Interviewer: The target is the EIIA type-1 domain of the PTS system beta-glucoside-specific EIIBCA component from Halalkalibacterium halodurans: DEAFSSGALGEGIAIEPSEGKLFSPVSGMVTALYPTHHALGITTDRGAELLIHIGLDTVQLDGKFFTAHTIQGAQVEKGDLLIEFDIKEIKAAGYAVTTPVIVTN

The starting antibody Fv is: VH: QVQLVQSGAEVKKPGSSVKVSCKASGYTYSTSIIHWVRQAPGQGLEWMGEIFIIMGMKDYNQRFKGRVTITADESTSTAYMELSSLRSEDTAVYYCARQRFFEGGYLDIWGQGTLVTVSS VL: DIVMTQTPLSLSVTPGQPASISCRSSQSLQESEDRNLLHWYLQKPGQSPQLLIYEASNRFSGVPDRFSGSGSGTDFTLKISRVEAEDVGVYYCMQNLKMPYTFGQGTKLEIK

Predicted complex (target, then binder):
Amino acid sequence: DEAFSSGALGEGIAIEPSEGKLFSPVSGMVTALYPTHHALGITTDRGAELLIHIGLDTVQLDGKFFTAHTIQGAQVEKGDLLIEFDIKEIKAAGYAVTTPVIVTN
Amino acid sequence: QVQLVQSGAEVKKPGSSVKVSCKASGYTYSTSIIHWVRQAPGQGLEWMGEIFIIMGMKDYNQRFKGRVTITADESTSTAYMELSSLRSEDTAVYYCARQRFFEGGYLDIWGQGTLVTVSS
Amino acid sequence: DIVMTQTPLSLSVTPGQPASISCRSSQSLQESEDRNLLHWYLQKPGQSPQLLIYEASNRFSGVPDRFSGSGSGTDFTLKISRVEAEDVGVYYCMQNLKMPYTFGQGTKLEIK
Repeated sequence: DEAFSSGALGEGIAIEPSEGKLFSPVSGMVTALYPTHHALGITTDRGAELLIHIGLDTVQLDGKFFTAHTIQGAQVEKGDLLIEFDIKEIKAAGYAVTTPVIVTN
Repeated sequence: QVQLVQSGAEVKKPGSSVKVSCKASGYTYSTSIIHWVRQAPGQGLEWMGEIFIIMGMKDYNQRFKGRVTITADESTSTAYMELSSLRSEDTAVYYCARQRFFEGGYLDIWGQGTLVTVSS
Repeated sequence: DIVMTQTPLSLSVTPGQPASISCRSSQSLQESEDRNLLHWYLQKPGQSPQLLIYEASNRFSGVPDRFSGSGSGTDFTLKISRVEAEDVGVYYCMQNLKMPYTFGQGTKLEIK
């Protein structure tokens, strides 16, 4: 199962997913979940804010091809499944699936 | 204090373009989403589009596709909305408004508005 | 597009009396069990809109407790328990569940 995850390192990284599953790279709380489910924020117990944005310009898909497995306010552990997304359909619609992961504070 | 300050009123001719600026101060700009909303005289509010600042990613109301360009300059904390091929029905007050990604989906701070008048 | 329909479009209220404004959406605005992506704004004469209620029922910071919101799914209500002169303006509901985000047509509140 080629799912990806990453740890925050003070700036950000970009991940090219091979499988349409986003697993939490950290333990913390889902403090933001965009209604279209392509982006979310996790705040760790130490207060680090982690932004994960699946794909580039994918807000324009208006939630198509994304399924949330978490909700805003949920406590998550590293490795928990957060979002499923259809890589094939996203690419067919003309969008990259490059996924920035950024520590924002 | 947190503010969005917009550029001043403009008078434009049909067929031209206008670019309205929206400068933010007093908060962490990078995790904001800046929205543009217009209001024709005596009319309601119409959402035009948004830009997620840290990502540089934008989305538009399809009613304006091809005519609206939203950009931002993070170094100056300023967002821009450019509307091209202006018509008289584009006469409106144009607002920018902030959404904080980590706080919720609502628009908590609005700019003062920029009147754009399109007349021949 | 999700159509937001407000009723009434205009209302004239004696100071101290209650007011109630309805907003109906063409699709459910429920994002999760307790989360409805419906917000209320007030635009006072000559001013920019200001947030009153977010996510159907949460009063924004600094908003007087005479304002309350309720409802879920497709039917939402803004209530003012005692209208004051400063409440004059146009009230808008807004959804941000699905792009393009849309507003109701507005309800003008006047003091009689």

Designer: All structures and binding changes here are computed by a prediction model, not measured.

Interviewer: Consider H:M57K in CDR-H2, numbering each chain sequentially, with H: for heavy, L: for light and no prefix for the target. The methionine rests against H53, L56 and D57. Does the change raise, lower, or preserve predicted binding?

Designer: It lowers it. Lysine forms a salt bridge with D57 and touches V59, but leaves H53 and L56. A positive charge may be poorly suited beside the histidine. The start remains our template, the best design so far.

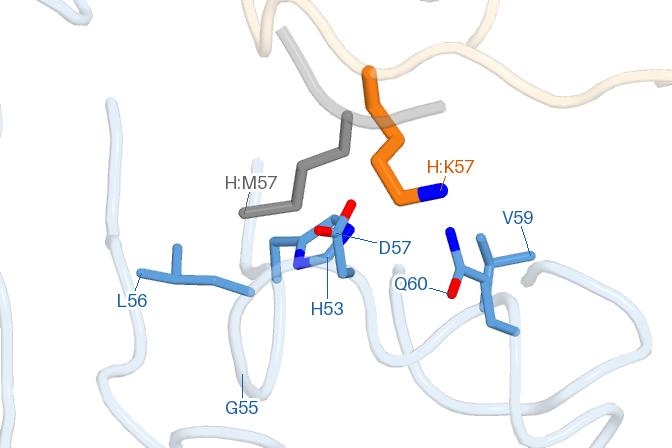
H:M57K, with the old side chain gray, the new one orange, and target residues including H53, L56, D57 and V59 blue. Here and below, any dashes link polar atoms that lie close in one sampled model; the text follows the consensus of the predictions, so the two can differ.

Interviewer: L:N96 in CDR-L3 grazes P35. How does L:N96T fare against the template?

Designer: About equally in the prediction, so it is not kept. Threonine also only skims P35, suggesting that little depends on this contact.

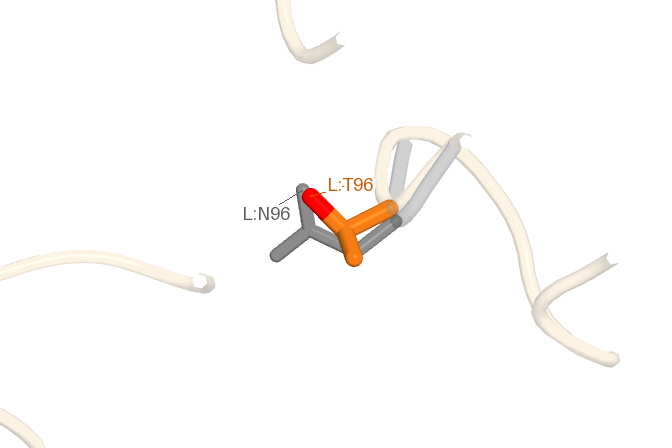
L:N96T, with the old binder laid onto the new pose and no target residue close enough to draw.

Interviewer: H:F101 in CDR-H3 sits among A32, Y34, A39, L40 and L51. Is predicted binding preserved with H:F101L?

Designer: No, it's greatly reduced. The model cannot place the binder reliably, leaving no new contacts to read. Leucine is still hydrophobic, but may be too small to replace the flat ring.

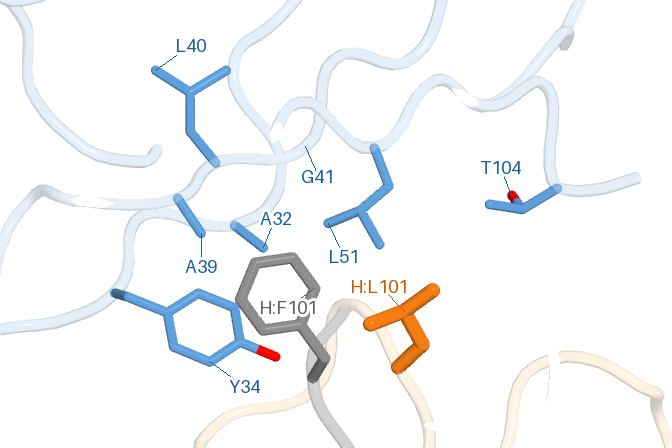
H:F101L amid target residues including A32, Y34, L40 and L51.

Interviewer: What does H:F101Y, in that same patch, do to predicted binding?

Designer: It lowers it sharply, again with no dependable pose. Tyrosine keeps the ring, so I infer that its hydroxyl lacks room or a polar partner. Phenylalanine stays.

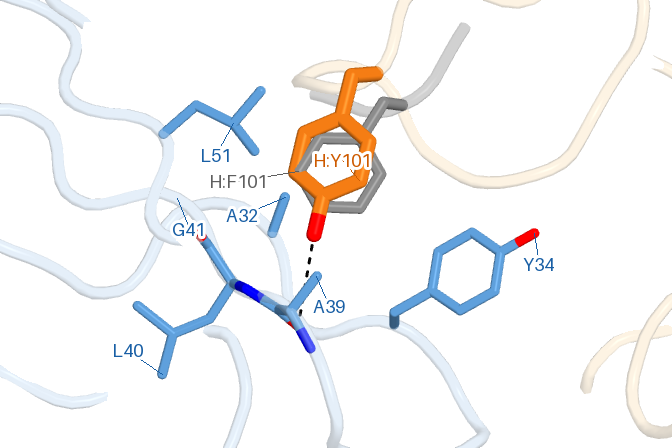
H:F101Y with target residues A32, Y34, A39, L40, G41 and L51.

Interviewer: L:Y101 in CDR-L3 just brushes Y34. How does L:Y101F compare?

Designer: It is predicted to fare slightly better, and becomes the template. The phenylalanine has no consistent contact with the target, so the contacts don't explain the small gain.

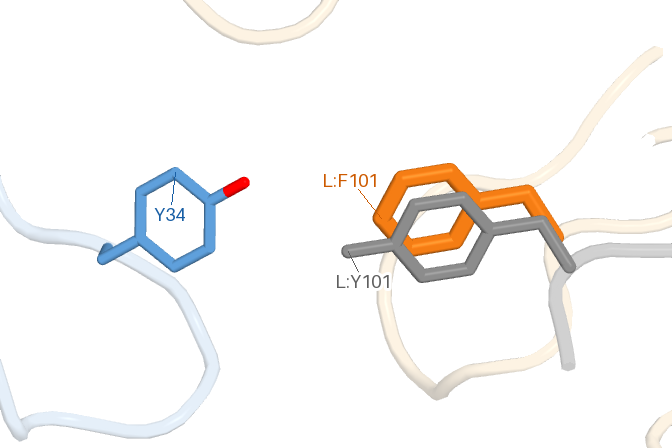
L:Y101F beside target residue Y34.

Interviewer: Is predicted binding preserved when L:N96M replaces the asparagine that skims P35?

Designer: Yes, essentially preserved, and the template stands. Even the longer methionine makes only glancing contact with P35, which fits a peripheral position.

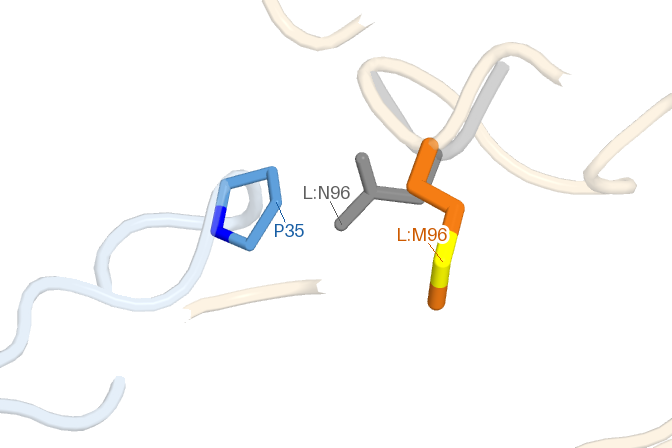
L:N96M beside target residue P35.

Interviewer: Consider L:S32W in CDR-L1, where serine lightly touches I71. Does predicted binding rise, fall, or hold?

Designer: It falls, so serine stays. Tryptophan lies against T70 and I71, but H:I33 loses Y34, H:I54 loses I102 and H:M55 loses P100. The bulky ring may shift the binder at the expense of contacts elsewhere.

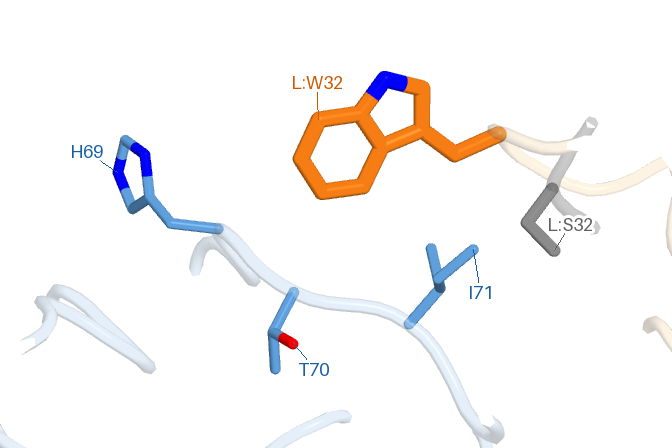
L:S32W near target residues H69, T70 and I71, with the old binder laid onto the new pose.

Interviewer: Back to the methionine against H53, L56 and D57. How does H:M57E fare?

Designer: Far better in the prediction, and it becomes the template. Glutamate hydrogen-bonds to H38, H53 and the backbone of T58 and V59, while fitting against H53, D57 and V59. Histidines and backbone amides can donate hydrogen bonds to a carboxylate, which probably explains why it beats both methionine and lysine despite the nearby acidic D57.

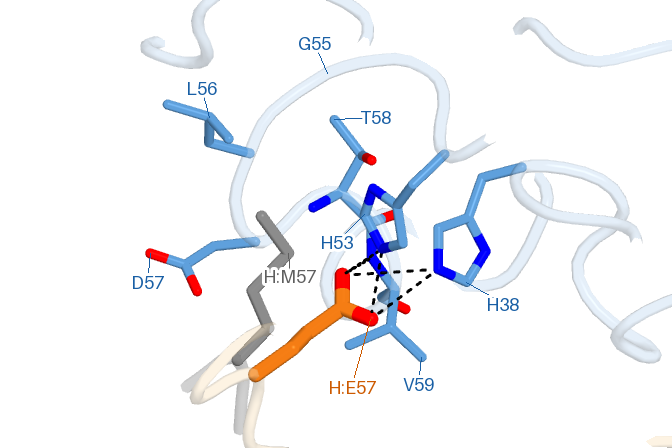
H:M57E with target residues including H38, H53, T58 and V59.

Interviewer: H:E103 in CDR-H3 has no lasting target contact. Is predicted binding preserved with H:E103G?

Designer: Yes, essentially, and the template is unchanged. Glycine only grazes the target's T31 and Q72, so the glutamate seems dispensable.

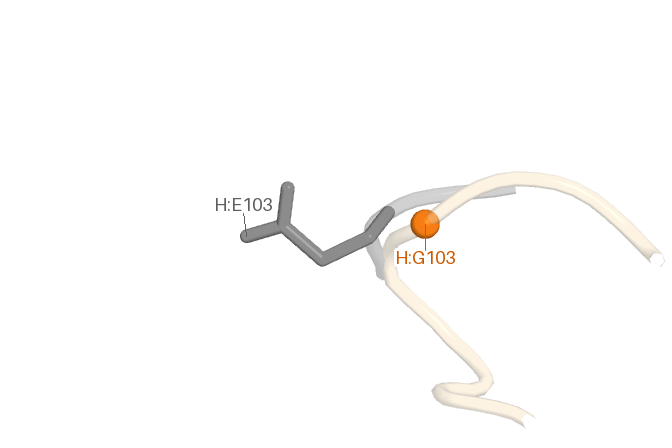
H:E103G, with no target residue near enough to draw.

Interviewer: Consider H:E103G/L:M99Y, removing that same glutamate while replacing a CDR-L3 methionine that touches Y34 and V59. What happens to predicted binding?

Designer: It rises, and both changes enter the template. Tyrosine lies against T36 and V59, while glycine makes no stable contact. Since H:E103G alone is neutral, the tyrosine probably supplies the gain, perhaps by covering this surface better, though it may need the glycine alongside. The gain comes despite H:E50 losing its hydrogen bond to Y34.

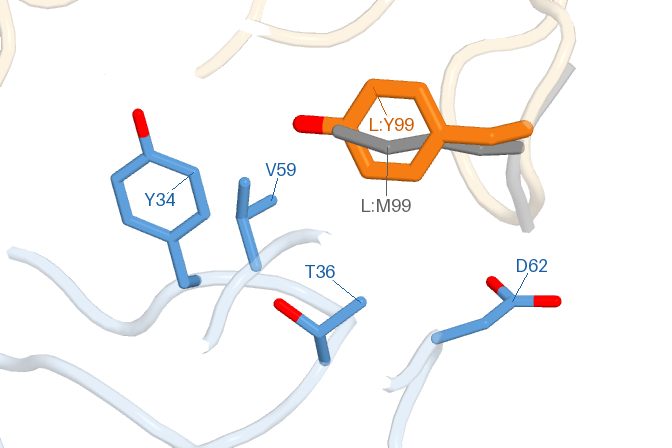
L:M99Y with target residues Y34, T36, V59 and D62.

Interviewer: L:R35 in CDR-L1 leans on Q72. How does L:R35Q compare?

Designer: Its predicted binding is about equal, so arginine stays. Glutamine hydrogen-bonds to Q72, and L:E31 to H37. Such bonds may do little more than replace bonds to water.

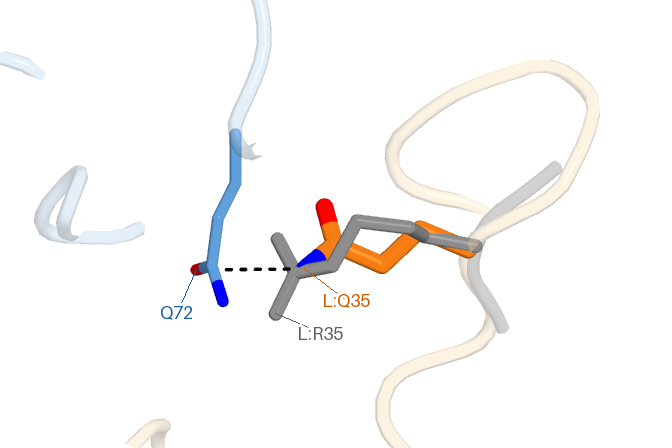
L:R35Q beside target residue Q72.

Interviewer: H:F102 in CDR-H3 covers G41, E49, L50, L51 and T104. Is predicted binding preserved with H:F102S?

Designer: No, it's reduced, and the change is dropped. Serine merely brushes the target's T31 and A32. It is probably too small and polar to cover the strand surface as the ring does.

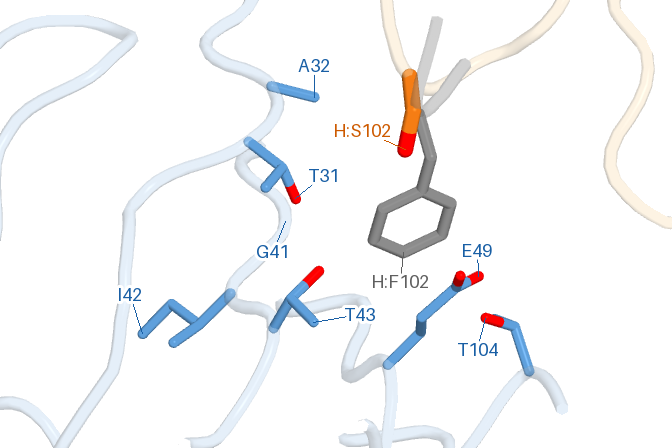
H:F102S with target residues including T31, A32, G41, E49 and T104.

Interviewer: Consider H:F101M, where the ring now touches A32, Y34, L40, G41 and L51. Does it raise, lower, or preserve predicted binding?

Designer: It probably lowers it, so the template stands. Methionine makes a backbone hydrogen bond to Y34 and touches T104, but the ring's packing is gone. Together with leucine and tyrosine, this suggests a site shaped for a plain aromatic ring.

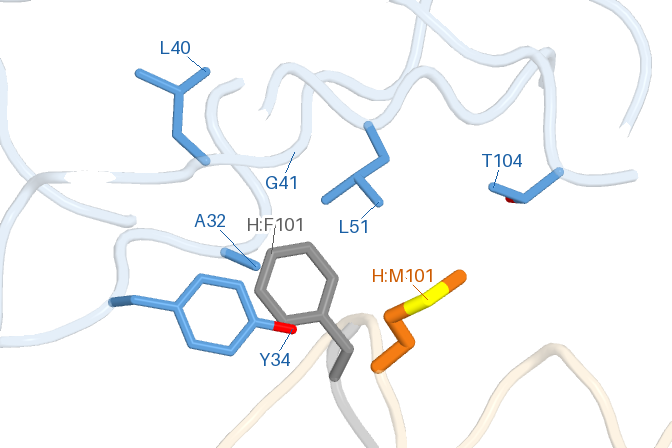
H:F101M with target residues A32, Y34, L40, G41, L51 and T104.

Interviewer: H:K58 in CDR-H2 makes a backbone hydrogen bond to Q60. How does H:K58Y fare?

Designer: Slightly worse in the prediction, so lysine stays. The backbone bond survives, as it needs no particular side chain. Neighbouring H:D59 loses contact with V59, which might account for the small cost.

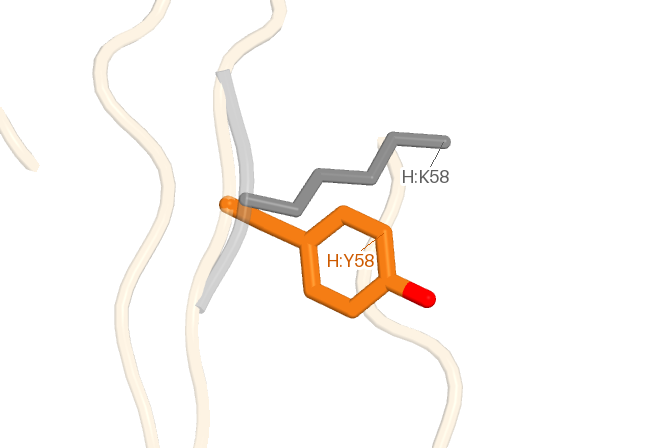
H:K58Y, with no target residue within drawing range.

Interviewer: L:S32 now rests on I71. Is predicted binding preserved with L:S32V?

Designer: Yes, essentially preserved, and serine is retained. Valine also sits against I71, joined by L:E33. This position seems to accept a modest side chain more readily than tryptophan.

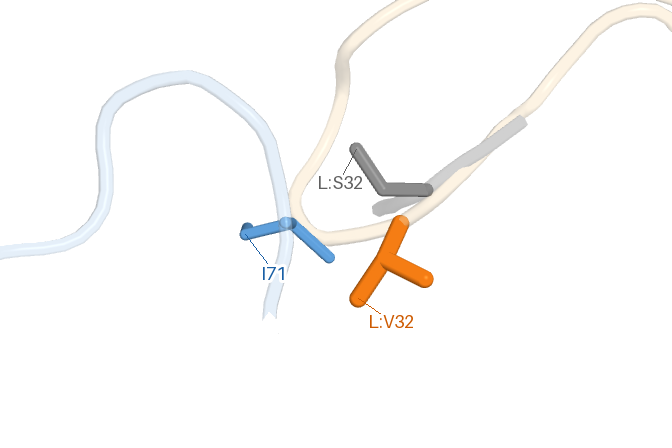
L:S32V beside target residue I71.

Interviewer: Consider H:M55V/H:G104T. The CDR-H2 methionine contacts L51, H53 and P100, and the CDR-H3 glycine skims Q72. Which way does predicted binding move?

Designer: It holds about level, and neither change is kept. Valine retains only H53, and threonine has no persistent contact. New contacts from H:S30 to A8, H:I54 to S6 and H:E74 to the G7 backbone may offset the losses, but the two changes can't be judged separately.

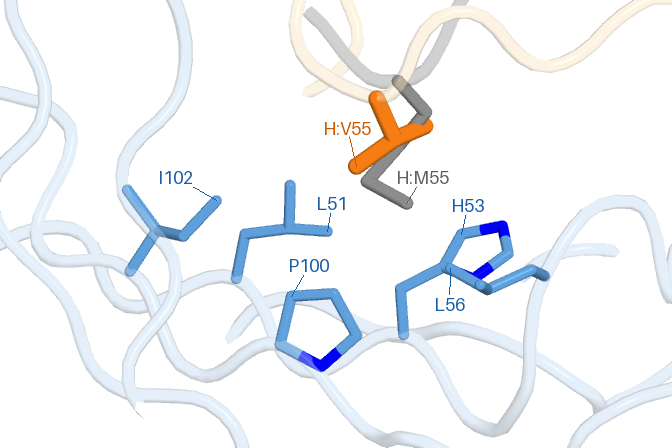
H:M55V with target residues L51, H53, L56, P100 and I102.

Interviewer: H:E57 hydrogen-bonds to H38, H53 and the backbone of T58 and V59. How does H:E57W compare?

Designer: It is predicted to fare far worse, so glutamate stays. Tryptophan contacts Y34, H53 and V59 and still hydrogen-bonds to H53, but the bonds to H38 and the backbone disappear. Bulk apparently cannot substitute for a carboxylate that accepts hydrogen bonds from several directions.

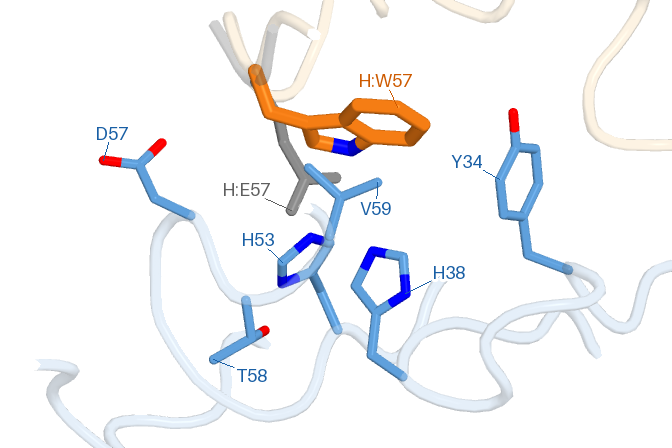
H:E57W with target residues Y34, H38, H53, D57, T58 and V59.

Interviewer: Is predicted binding preserved when L:R35S replaces the arginine lying against Q72?

Designer: Yes, essentially, and the template stands. Serine makes no regular contact with the target. With arginine, glutamine and serine all comparable, reaching Q72 seems to matter little.

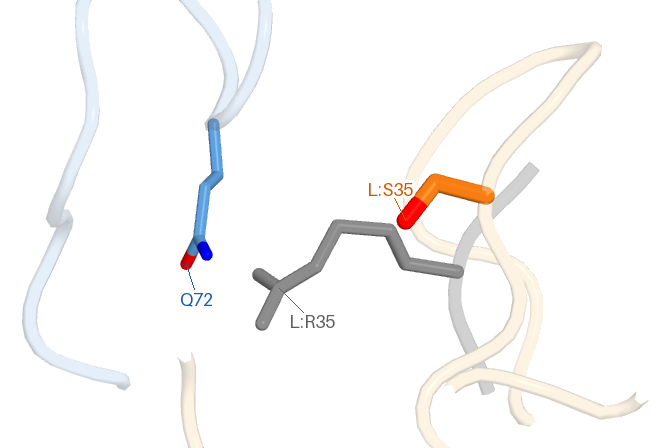
L:R35S with target residue Q72.

Interviewer: Consider H:I54E in CDR-H2, where isoleucine lightly touches L51, I102 and T104. Does it raise, lower, or preserve predicted binding?

Designer: It preserves it, and is not carried forward. Glutamate settles against L51 and I102, but closer packing may be offset by the cost of placing a charge beside hydrophobic residues.

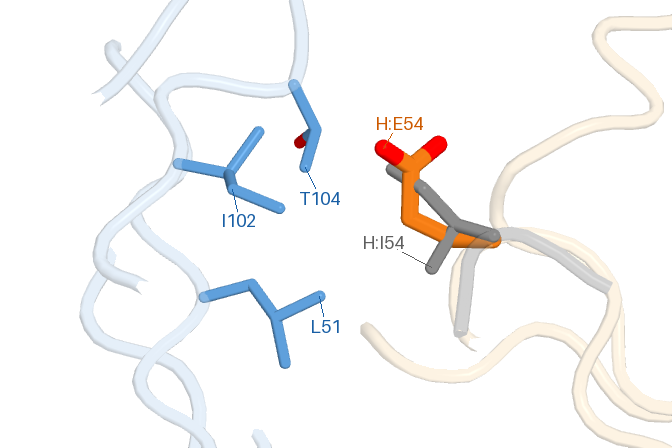
H:I54E with target residues L51, I102 and T104.

Interviewer: Which design ranks best overall?

Designer: The one carrying H:M57E/H:E103G/L:M99Y/L:Y101F. It is predicted to bind far better than the start, with a confidently modelled interface. Its sequence is: VH: QVQLVQSGAEVKKPGSSVKVSCKASGYTYSTSIIHWVRQAPGQGLEWMGEIFIIMGEKDYNQRFKGRVTITADESTSTAYMELSSLRSEDTAVYYCARQRFFGGGYLDIWGQGTLVTVSS VL: DIVMTQTPLSLSVTPGQPASISCRSSQSLQESEDRNLLHWYLQKPGQSPQLLIYEASNRFSGVPDRFSGSGSGTDFTLKISRVEAEDVGVYYCMQNLKYPFTFGQGTKLEIK

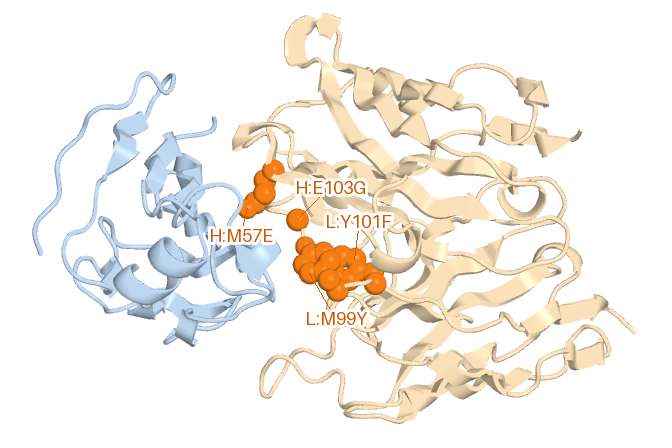
The whole final complex, with the target pale blue, the binder pale orange, and side chains that differ from the start as orange spheres.

Interviewer: What does this target want from a binder?

Designer: The predictions favor a polar anchor paired with aromatic packing. The anchor is H:E57, whose carboxylate meets H38, H53 and the backbone of T58 and V59. The packing comes from H:F101, against A32, Y34, L40, G41 and L51, and H:F102, across G41, E49 to L51 and T104. On the light chain, they favor L:Y99 against T36 and V59, seen only together with H:G103, and slightly prefer L:F101.

They disfavor lysine, tryptophan or methionine in place of H:E57, even conservative substitutes for H:F101, serine in place of H:F102, a bulky tryptophan at L:S32 and, mildly, tyrosine at H:K58. L:R35, L:N96 and H:I54 tolerate the changes tried without benefit. Added contact alone often brings no predicted gain, so match the side chain's shape and hydrogen bonding to the patch it faces.